Engineer: The target is a DUF2187 domain-containing protein from Vagococcus, possibly just one domain of it. Where does our nanobody sit?

Analyst: On a patch of strands, neighboring loops and a little helix, where glutamates lie among hydrophobic side chains. Every structure and binding outcome here is computed, and none is measured.

Engineer: The target sequence is: MLMMSNIEIGQVVEFKSDMLSCPAMGIVEKLYDNSCIVSVKEFHPEDDNKIHELISRIVVRYRDIQVQSSEVAVVA

The starting nanobody is: EVQLQASGGGLVQAGGSLRLSCAASRSISSLVGMGWYRQAPGKQRELVASIFLSGTLLYPDSVKGRFAISRDNAENTVYLQMNSLKPEDTAVYYCNTFDRRGNRFWGQGTQVTVSS

Modelled complex:
Amino acid sequence: MLMMSNIEIGQVVEFKSDMLSCPAMGIVEKLYDNSCIVSVKEFHPEDDNKIHELISRIVVRYRDIQVQSSEVAVVA
Amino acid sequence: EVQLQASGGGLVQAGGSLRLSCAASRSISSLVGMGWYRQAPGKQRELVASIFLSGTLLYPDSVKGRFAISRDNAENTVYLQMNSLKPEDTAVYYCNTFDRRGNRFWGQGTQVTVSS
């Protein structure tokens, strides 16, 4: 279930993808209507070859984003 | 900029345990991901553990069930509990983190040596 916060460029997200075996973490780089491009920053070694093939950039549907950063860390 | 200080390494017999600590500078509230990597002589640096924003924990099969990563935001510190240690776990262990822009920062390594 997507959180009520909107996804924004530069936001850190945890996500899943049909192209990967395990969840990954990255930075939203570009937004489309139903998906975004994520620059992958951390991933399971099992996905290493796929991540290199994709040059660390992957299309992620918004429904597959599990966690996004919050404003709480900035306020503190 | 983030500074990371790793500690807790040492010499331990196979089957033993160690707890590594990684203290971050005062700006941990600006950090969005934490992890541990290791590098043995003649090998490439490899992921040992990650903790994602949700608290989801990521472990490669080689350490799954033996190692546990945890985070204490109030103390700006990340821990790696290593149990059932094997000689194959001998390496320099490095903690790392990401800032809000996705830049990765590395700590200095701490040596872990597991004797048989």
């Amino acid at each position: 279930m997507l959180m009520m916060s909107n996804i924004e460029i530069g936001q850190v997200v945890e996500f899943k993808s049909d192209m990967l075996s395990c969840p990954a973490m990255g930075i939203v780089e570009k937004l489309y209507d139903n998906s975004c491009i994520v620059s992958v920053k951390e991933f399971h070694p099992e996905d290493d070859n796929k991540i290199h093939e994709l040059i660390s950039r992957i299309v992620v549907r918004y429904r597959d984003i599990q966690v996004q950063s919050s404003e709480v860390a900035v306020v503190a | 900029e983030v500074q990371l200080q790793a500690s807790g390494g040492g010499l331990v017999q196979a089957g033993g345990s160690l707890r590594l600590s990684c203290a971050a500078s005062r700006s941990i509230s600006s950090l969005v991901g934490m992890g541990w990597y290791r590098q043995a002589p003649g090998k490439q640096r490899e992921l040992v553990a990650s903790i994602f924003l949700s608290g989801t924990l990521l472990y490669p099969d080689s350490v799954k069930g033996r190692f546990a990563i945890s985070r204490d935001n109030a103390e700006n510190t990340v821990y790696l509990q290593m149990n059932s240690l094997k000689p194959e776990d001998t390496a320099v262990y490095y903690c790392n983190t990401f800032d809000r822009r996705g830049n990765r920062f590395w700590g200095q390594g701490t040596q872990v040596t597991v004797s048989s």

Numbering runs sequentially along each chain, without an antibody scheme. Each mutant is compared with the parent, the best design so far. What does S50M do in the binder's CDR2?

Analyst: Predicted binding is much weaker. Ser50 hydrogen-bonds to the target's Glu42, and methionine replaces that hydroxyl with a longer, nonpolar chain. The mutant has no reliable pose, so lost bonding and crowding are only possible explanations.

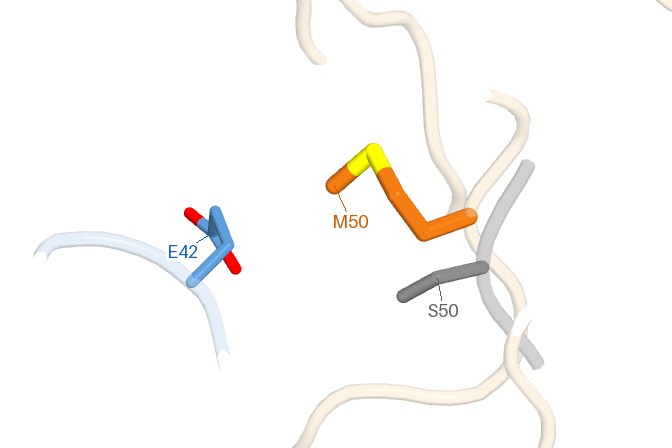
S50M beside the target's Glu42, with the old side chain gray, the new one orange and target residues blue. Throughout, dashed lines are the polar contacts of just the one model drawn; the text goes by what most predictions agree on, which may be fewer bonds.

Engineer: What about F52I in CDR2 with D99W in CDR3?

Analyst: The pair is expected to hurt badly. The binder's Phe52 lies against the target's Glu14, Pro23, Ala24, Met25 and Glu42, while Asp99 only grazes Val12. Isoleucine may cover that broad patch poorly, or tryptophan may not fit. With no trustworthy pose, I can't separate them.

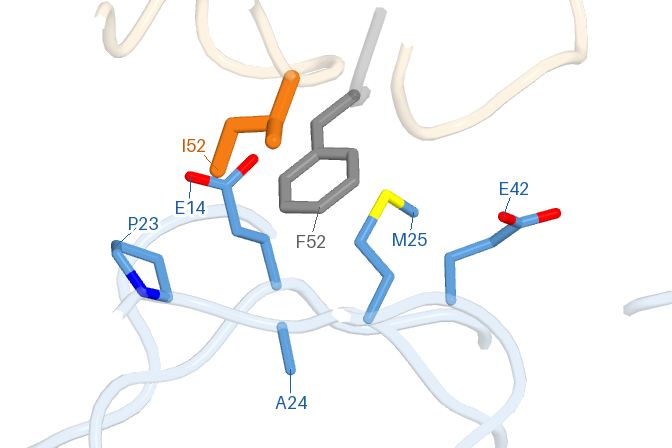
F52I with the target's Glu14, Pro23, Ala24, Met25 and Glu42.

Engineer: And V32M in CDR1?

Analyst: Predicted binding is stronger, and this becomes the parent. Val32 rests against the target's Val12 alone, whereas methionine also reaches Met25 and Ser69. The longer, flexible chain probably fills this largely hydrophobic spot better. The binder's Arg100 and Arg101 also meet the target's Glu71, with Arg101 forming a salt bridge.

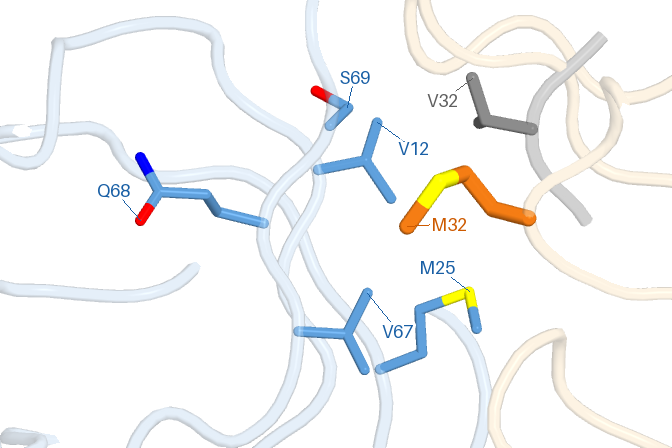
V32M with the target's Val12, Met25 and Ser69.

Engineer: How does F98L in CDR3 fare?

Analyst: It is about level by the score, so the parent stays. Leucine keeps phenylalanine's contact with the target's Met25 but gives up Lys41. Elsewhere, the binder's Arg100 shifts from Glu71 to Val72, and Arg101 and Tyr37 lose some packing. The aromatic ring seems dispensable here.

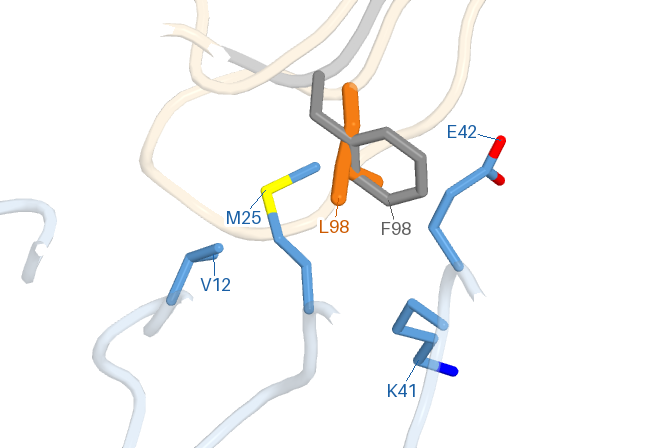
F98L with the target's Val12, Met25, Lys41 and Glu42.

Engineer: What happens with R104L, also in CDR3?

Analyst: This mutant is far inferior by the score. Arg104 forms a salt bridge with the target's Glu42 and a hydrogen bond to the backbone of Lys41. Leucine's side chain can do neither, and the complex has no dependable pose, suggesting that arginine anchors it.

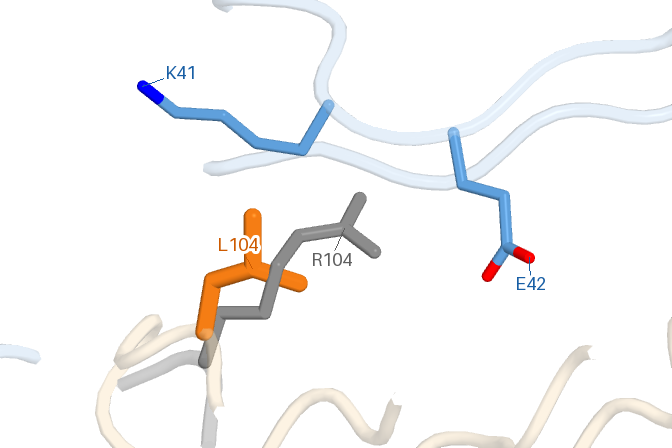
R104L with the target's Lys41 and Glu42.

Engineer: Suppose R104L comes with M32V.

Analyst: Predicted binding is again much weaker. The mutant gives up Arg104's polar contacts and the methionine spanning the target's Val12, Met25 and Ser69, and its placement is uncertain. R104L does comparable damage alone, so this says little about the return to valine.

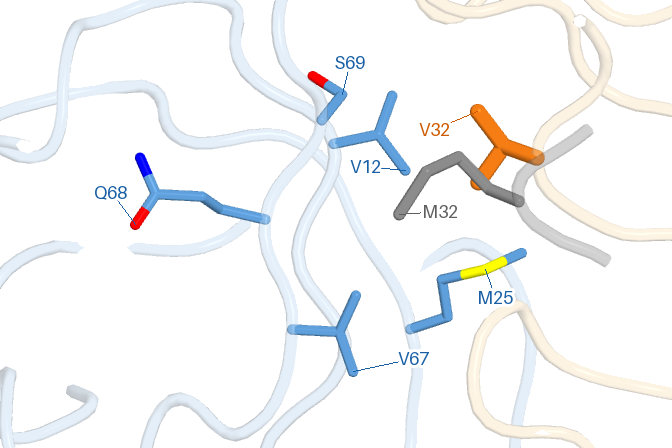
M32V with the target's Val12, Met25 and Ser69.

Engineer: What about S54G and L58I, both in CDR2?

Analyst: Predicted binding is essentially unchanged, and neither is kept. Glycine replaces serine's hydrogen bond to the target's Glu14 with one from its backbone. Isoleucine sits against Phe43 and His44 as leucine does. Those preserved contacts may explain the tolerance, although the binder's Tyr37 loses its packing against Glu42.

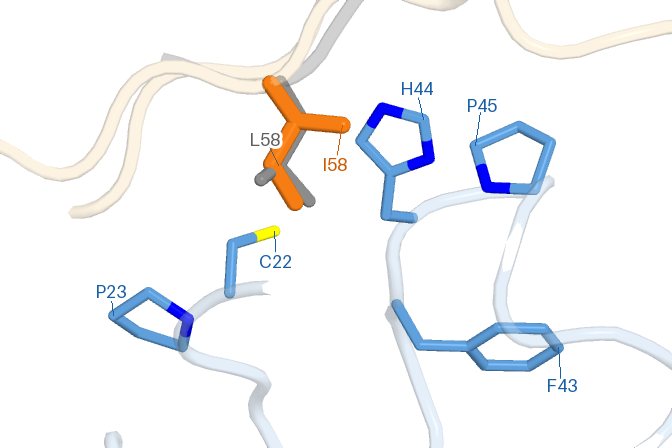
L58I with the target's Phe43, His44 and Pro45.

Engineer: Take S50G with R101H.

Analyst: Together they are expected to hurt considerably. Glycine loses Ser50's hydrogen bond to the target's Glu42. Histidine still touches Glu71, but a hydrogen bond replaces Arg101's salt bridge. The binder's Leu58 also leaves Phe43. Both edits alter a glutamate's partner, so either could be responsible.

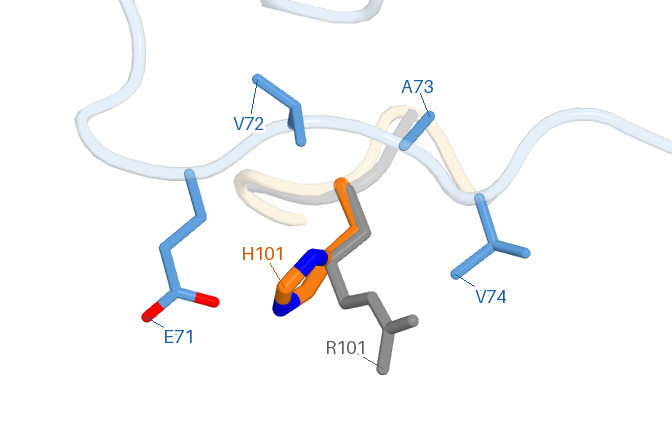
R101H with the target's Glu71, Val72, Ala73 and Val74.

Engineer: How about G33S in CDR1 and R100A in CDR3?

Analyst: This mutant is superior by the score, and both edits carry forward. Gly33 hardly reaches the target's Met25, while serine nestles against it and hydrogen-bonds to Glu42, which the binder's Tyr37 releases. Ala100 keeps arginine's packing against Glu71 but loses the backbone bond to Ser69. A small hydroxyl beside Glu42 is a plausible benefit, though neither edit is tested alone.

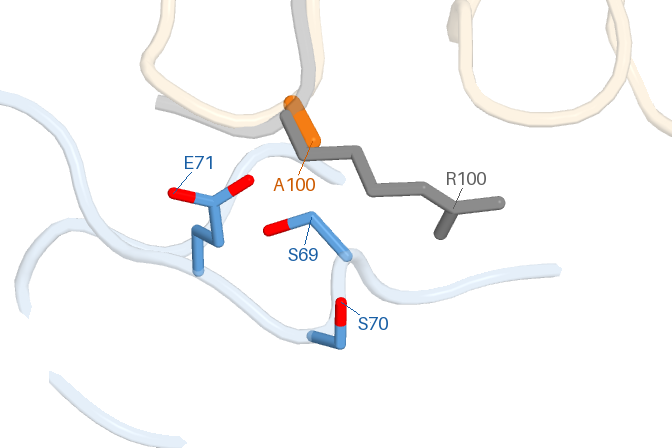
R100A with the target's Ser69, Ser70 and Glu71.

Engineer: What do Y59M in CDR2 and G102V in CDR3 do?

Analyst: Predicted binding is far weaker. Met59 keeps tyrosine's backbone bond to the target's His44. Gly102 only skims Val12 and Ile27, whereas valine presses against both, plus Lys41 and Ala73. Meanwhile, the binder's Met32, Phe98 and Arg101 lose packing against Met25, Ile27 and Glu71, respectively. Valine may wedge its neighbors aside, but the methionine could also contribute.

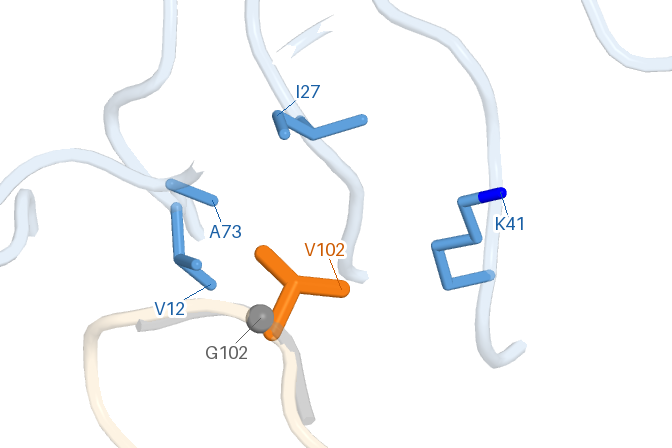
G102V with the target's Val12, Ile27, Lys41 and Ala73.

Engineer: And S54R with R101P?

Analyst: The combination is expected to hurt severely. Arg54 abandons serine's bond to the target's Glu14 and reaches the backbone of Gln66 instead. Pro101 loses the Glu71 salt bridge and just brushes Val12. The binder's Met32 and Ala100 also slip off Ser69 and Glu71, suggesting a looser grip on that loop.

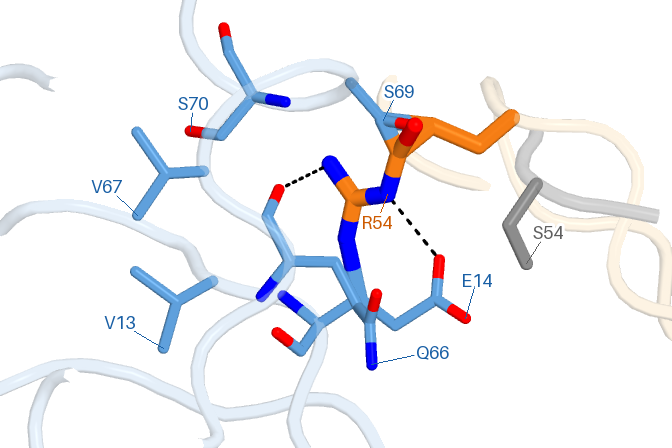
S54R with the target's Glu14, Gln66 and Val67.

Engineer: What comes of S33D with A100L?

Analyst: It is far inferior by the score. Aspartate puts a negative charge beside the target's Glu42, where Ser33 offers a hydrogen bond, and the binder's Ser50 loses its bond there too. Leu100 keeps alanine's contact with Glu71 and adds packing and a backbone bond at Ser69. Charge repulsion is the likelier cause, though it isn't isolated.

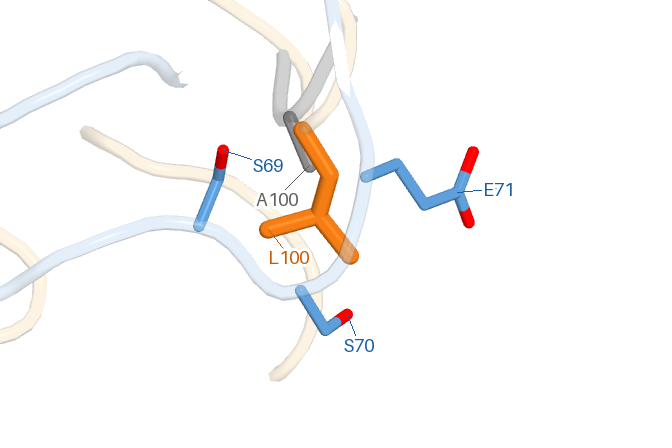
A100L with the target's Ser69, Ser70 and Glu71.

Engineer: What about S50F alone?

Analyst: Predicted binding is much weaker. The ring leans on the target's Glu42 but cannot replace serine's hydrogen bond. The binder's Ser33 loses its own bond to Glu42, although Tyr37 regains one, and Leu58 and Phe98 lose some packing. Since methionine and glycine also appear in poor mutants, I infer that position 50 needs its hydroxyl as well as its small size.

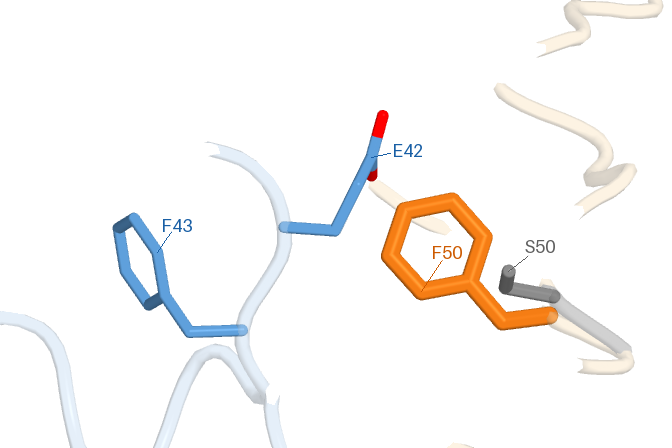
S50F with the target's Glu42 and Phe43.

Engineer: And R101P by itself?

Analyst: It is expected to hurt. Arginine's packing and salt bridge with the target's Glu71 give way to glancing contacts with Val12 and Glu71. Proline removes the charge and may also constrain CDR3. The drop is smaller than with S54R included, so that edit probably adds a cost of its own.

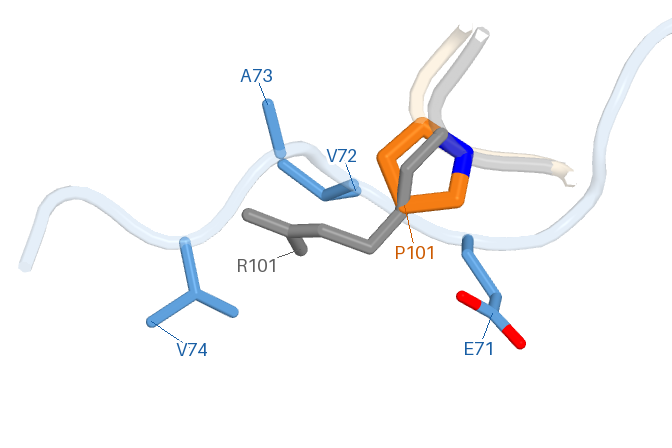
R101P with the target's Glu71, Val72, Ala73 and Val74.

Engineer: How does L58V with F98R compare?

Analyst: By the score, it is greatly inferior. Val58 keeps the target's His44 but loses Phe43. Arg98 stays against Lys41 and gains a salt bridge with Glu42, yet gives up phenylalanine's hydrophobic contacts with Val12, Met25 and Ile27. The binder's Ser50 and Arg104 lose their hydrogen bonds to Glu42 and Lys41. The added charge may disrupt existing partners, though the shorter valine could matter too.

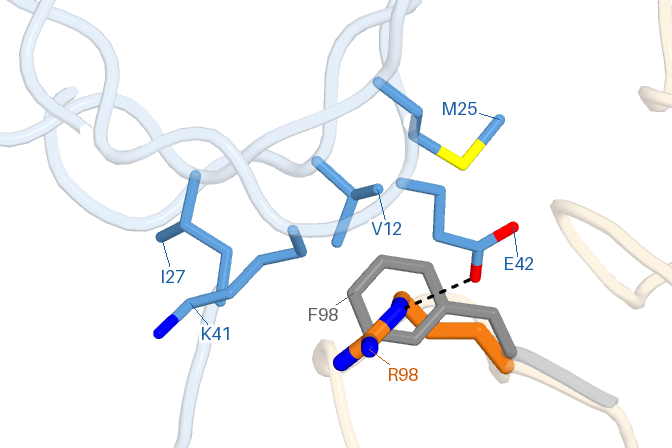
F98R with the target's Val12, Met25, Ile27, Lys41 and Glu42.

Engineer: What about I28L in CDR1 together with F98L?

Analyst: The pair is expected to help, and it becomes the parent. Neither residue at position 28 holds a lasting contact with the target. Leu98 keeps Met25 while dropping Val12, Ile27 and Lys41. The contacts don't explain the gain, and F98L is neutral in an earlier parent, so I can't credit either edit alone.

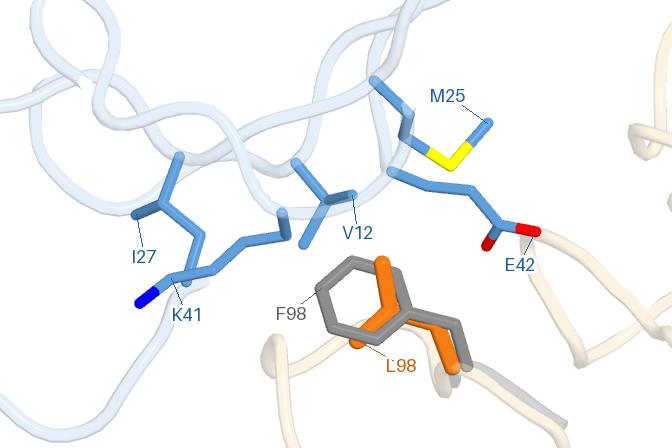
F98L with the target's Val12, Met25, Ile27 and Lys41.

Engineer: What do F52W and Y59R do in CDR2?

Analyst: Predicted binding is weaker. Tryptophan keeps phenylalanine's contacts, adds the target's Pro23 and hydrogen-bonds to Glu42. Arg59 preserves the backbone bond to His44. However, the binder's Thr56 loses its bond to Glu14, while Ser54 gains one through its backbone. The larger ring may shift the loop, or losing tyrosine may be costly.

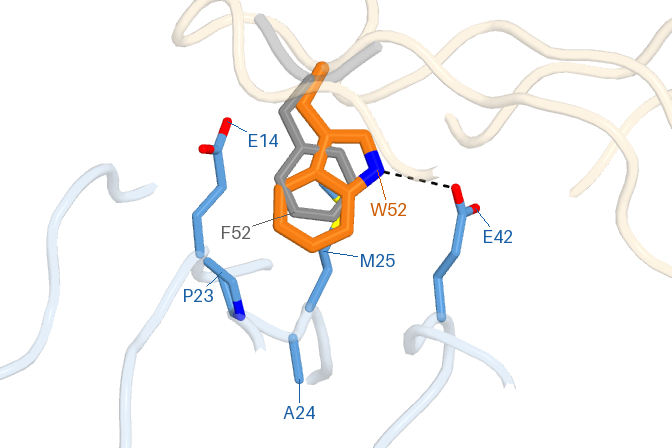
F52W with the target's Glu14, Pro23, Ala24, Met25 and Glu42.

Engineer: And F52W with S54Y?

Analyst: That is expected to hurt a great deal. Trp52 makes the same added contacts, but Tyr54 leaves the target's Glu14 to lie against Gln66 and Gln68. The binder's Met32 and Ala100 lose Ser69, though Ala100 gains a backbone bond with Val12. Like arginine, tyrosine may be too large to keep position 54 bonded to Glu14.

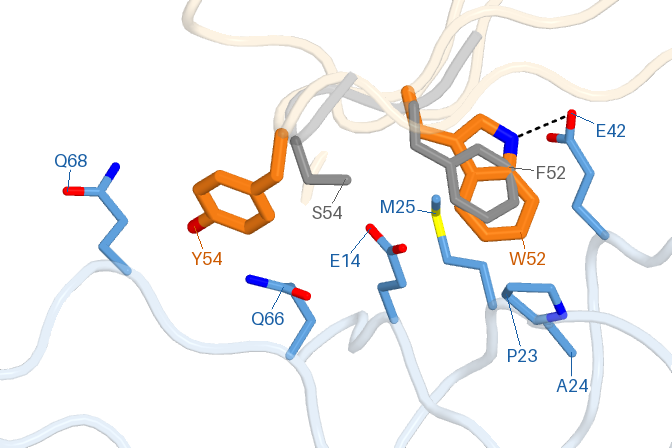
F52W and S54Y with the target's Glu14, Met25, Glu42, Gln66 and Gln68.

Engineer: Which design is best overall?

Analyst: The one carrying I28L, V32M, G33S, F98L and R100A. Its predicted binding is much stronger than the starting nanobody's, and its interface is modelled with confidence.

Its sequence is: EVQLQASGGGLVQAGGSLRLSCAASRSLSSLMSMGWYRQAPGKQRELVASIFLSGTLLYPDSVKGRFAISRDNAENTVYLQMNSLKPEDTAVYYCNTLDARGNRFWGQGTQVTVSS

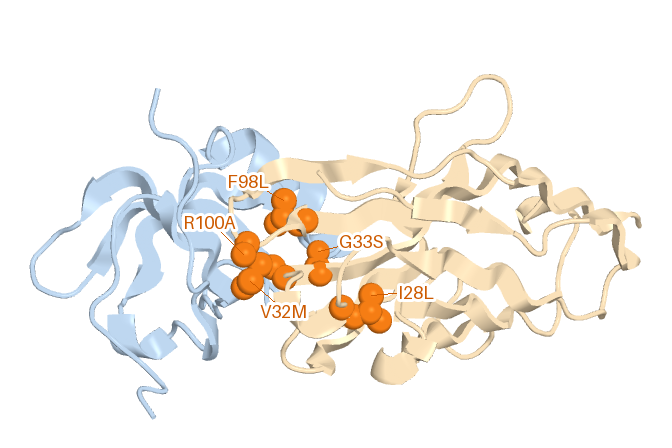
The final complex, with the target pale blue, the binder pale orange and side chains that differ from the start as orange spheres.

Engineer: What does this target want from a binder?

Analyst: The predictions favor well-matched partners for its glutamates. The target's Glu42 takes small hydroxyls at binder positions 33 and 50, plus Arg104, which also holds the backbone of Lys41. Glu14 suits a small residue at 54 alongside Thr56, and Glu71 favors arginine at 101.

Around these, the predictions favor hydrophobic cover: Met32 across the target's Val12 and Met25, Phe52 over Ala24 and Met25, leucine or phenylalanine at 98, and leucine or isoleucine at 58 against Phe43. Alanine suffices at binder position 100.

They argue against bulk at 50 and against removing Arg101 or Arg104. Less certainly, since these edits come in pairs, they disfavor an acid at 33, arginine at 98 and larger side chains at 52, 54 or 102. Extra contacts appear to be a poor trade when they displace the bonds already holding the glutamates.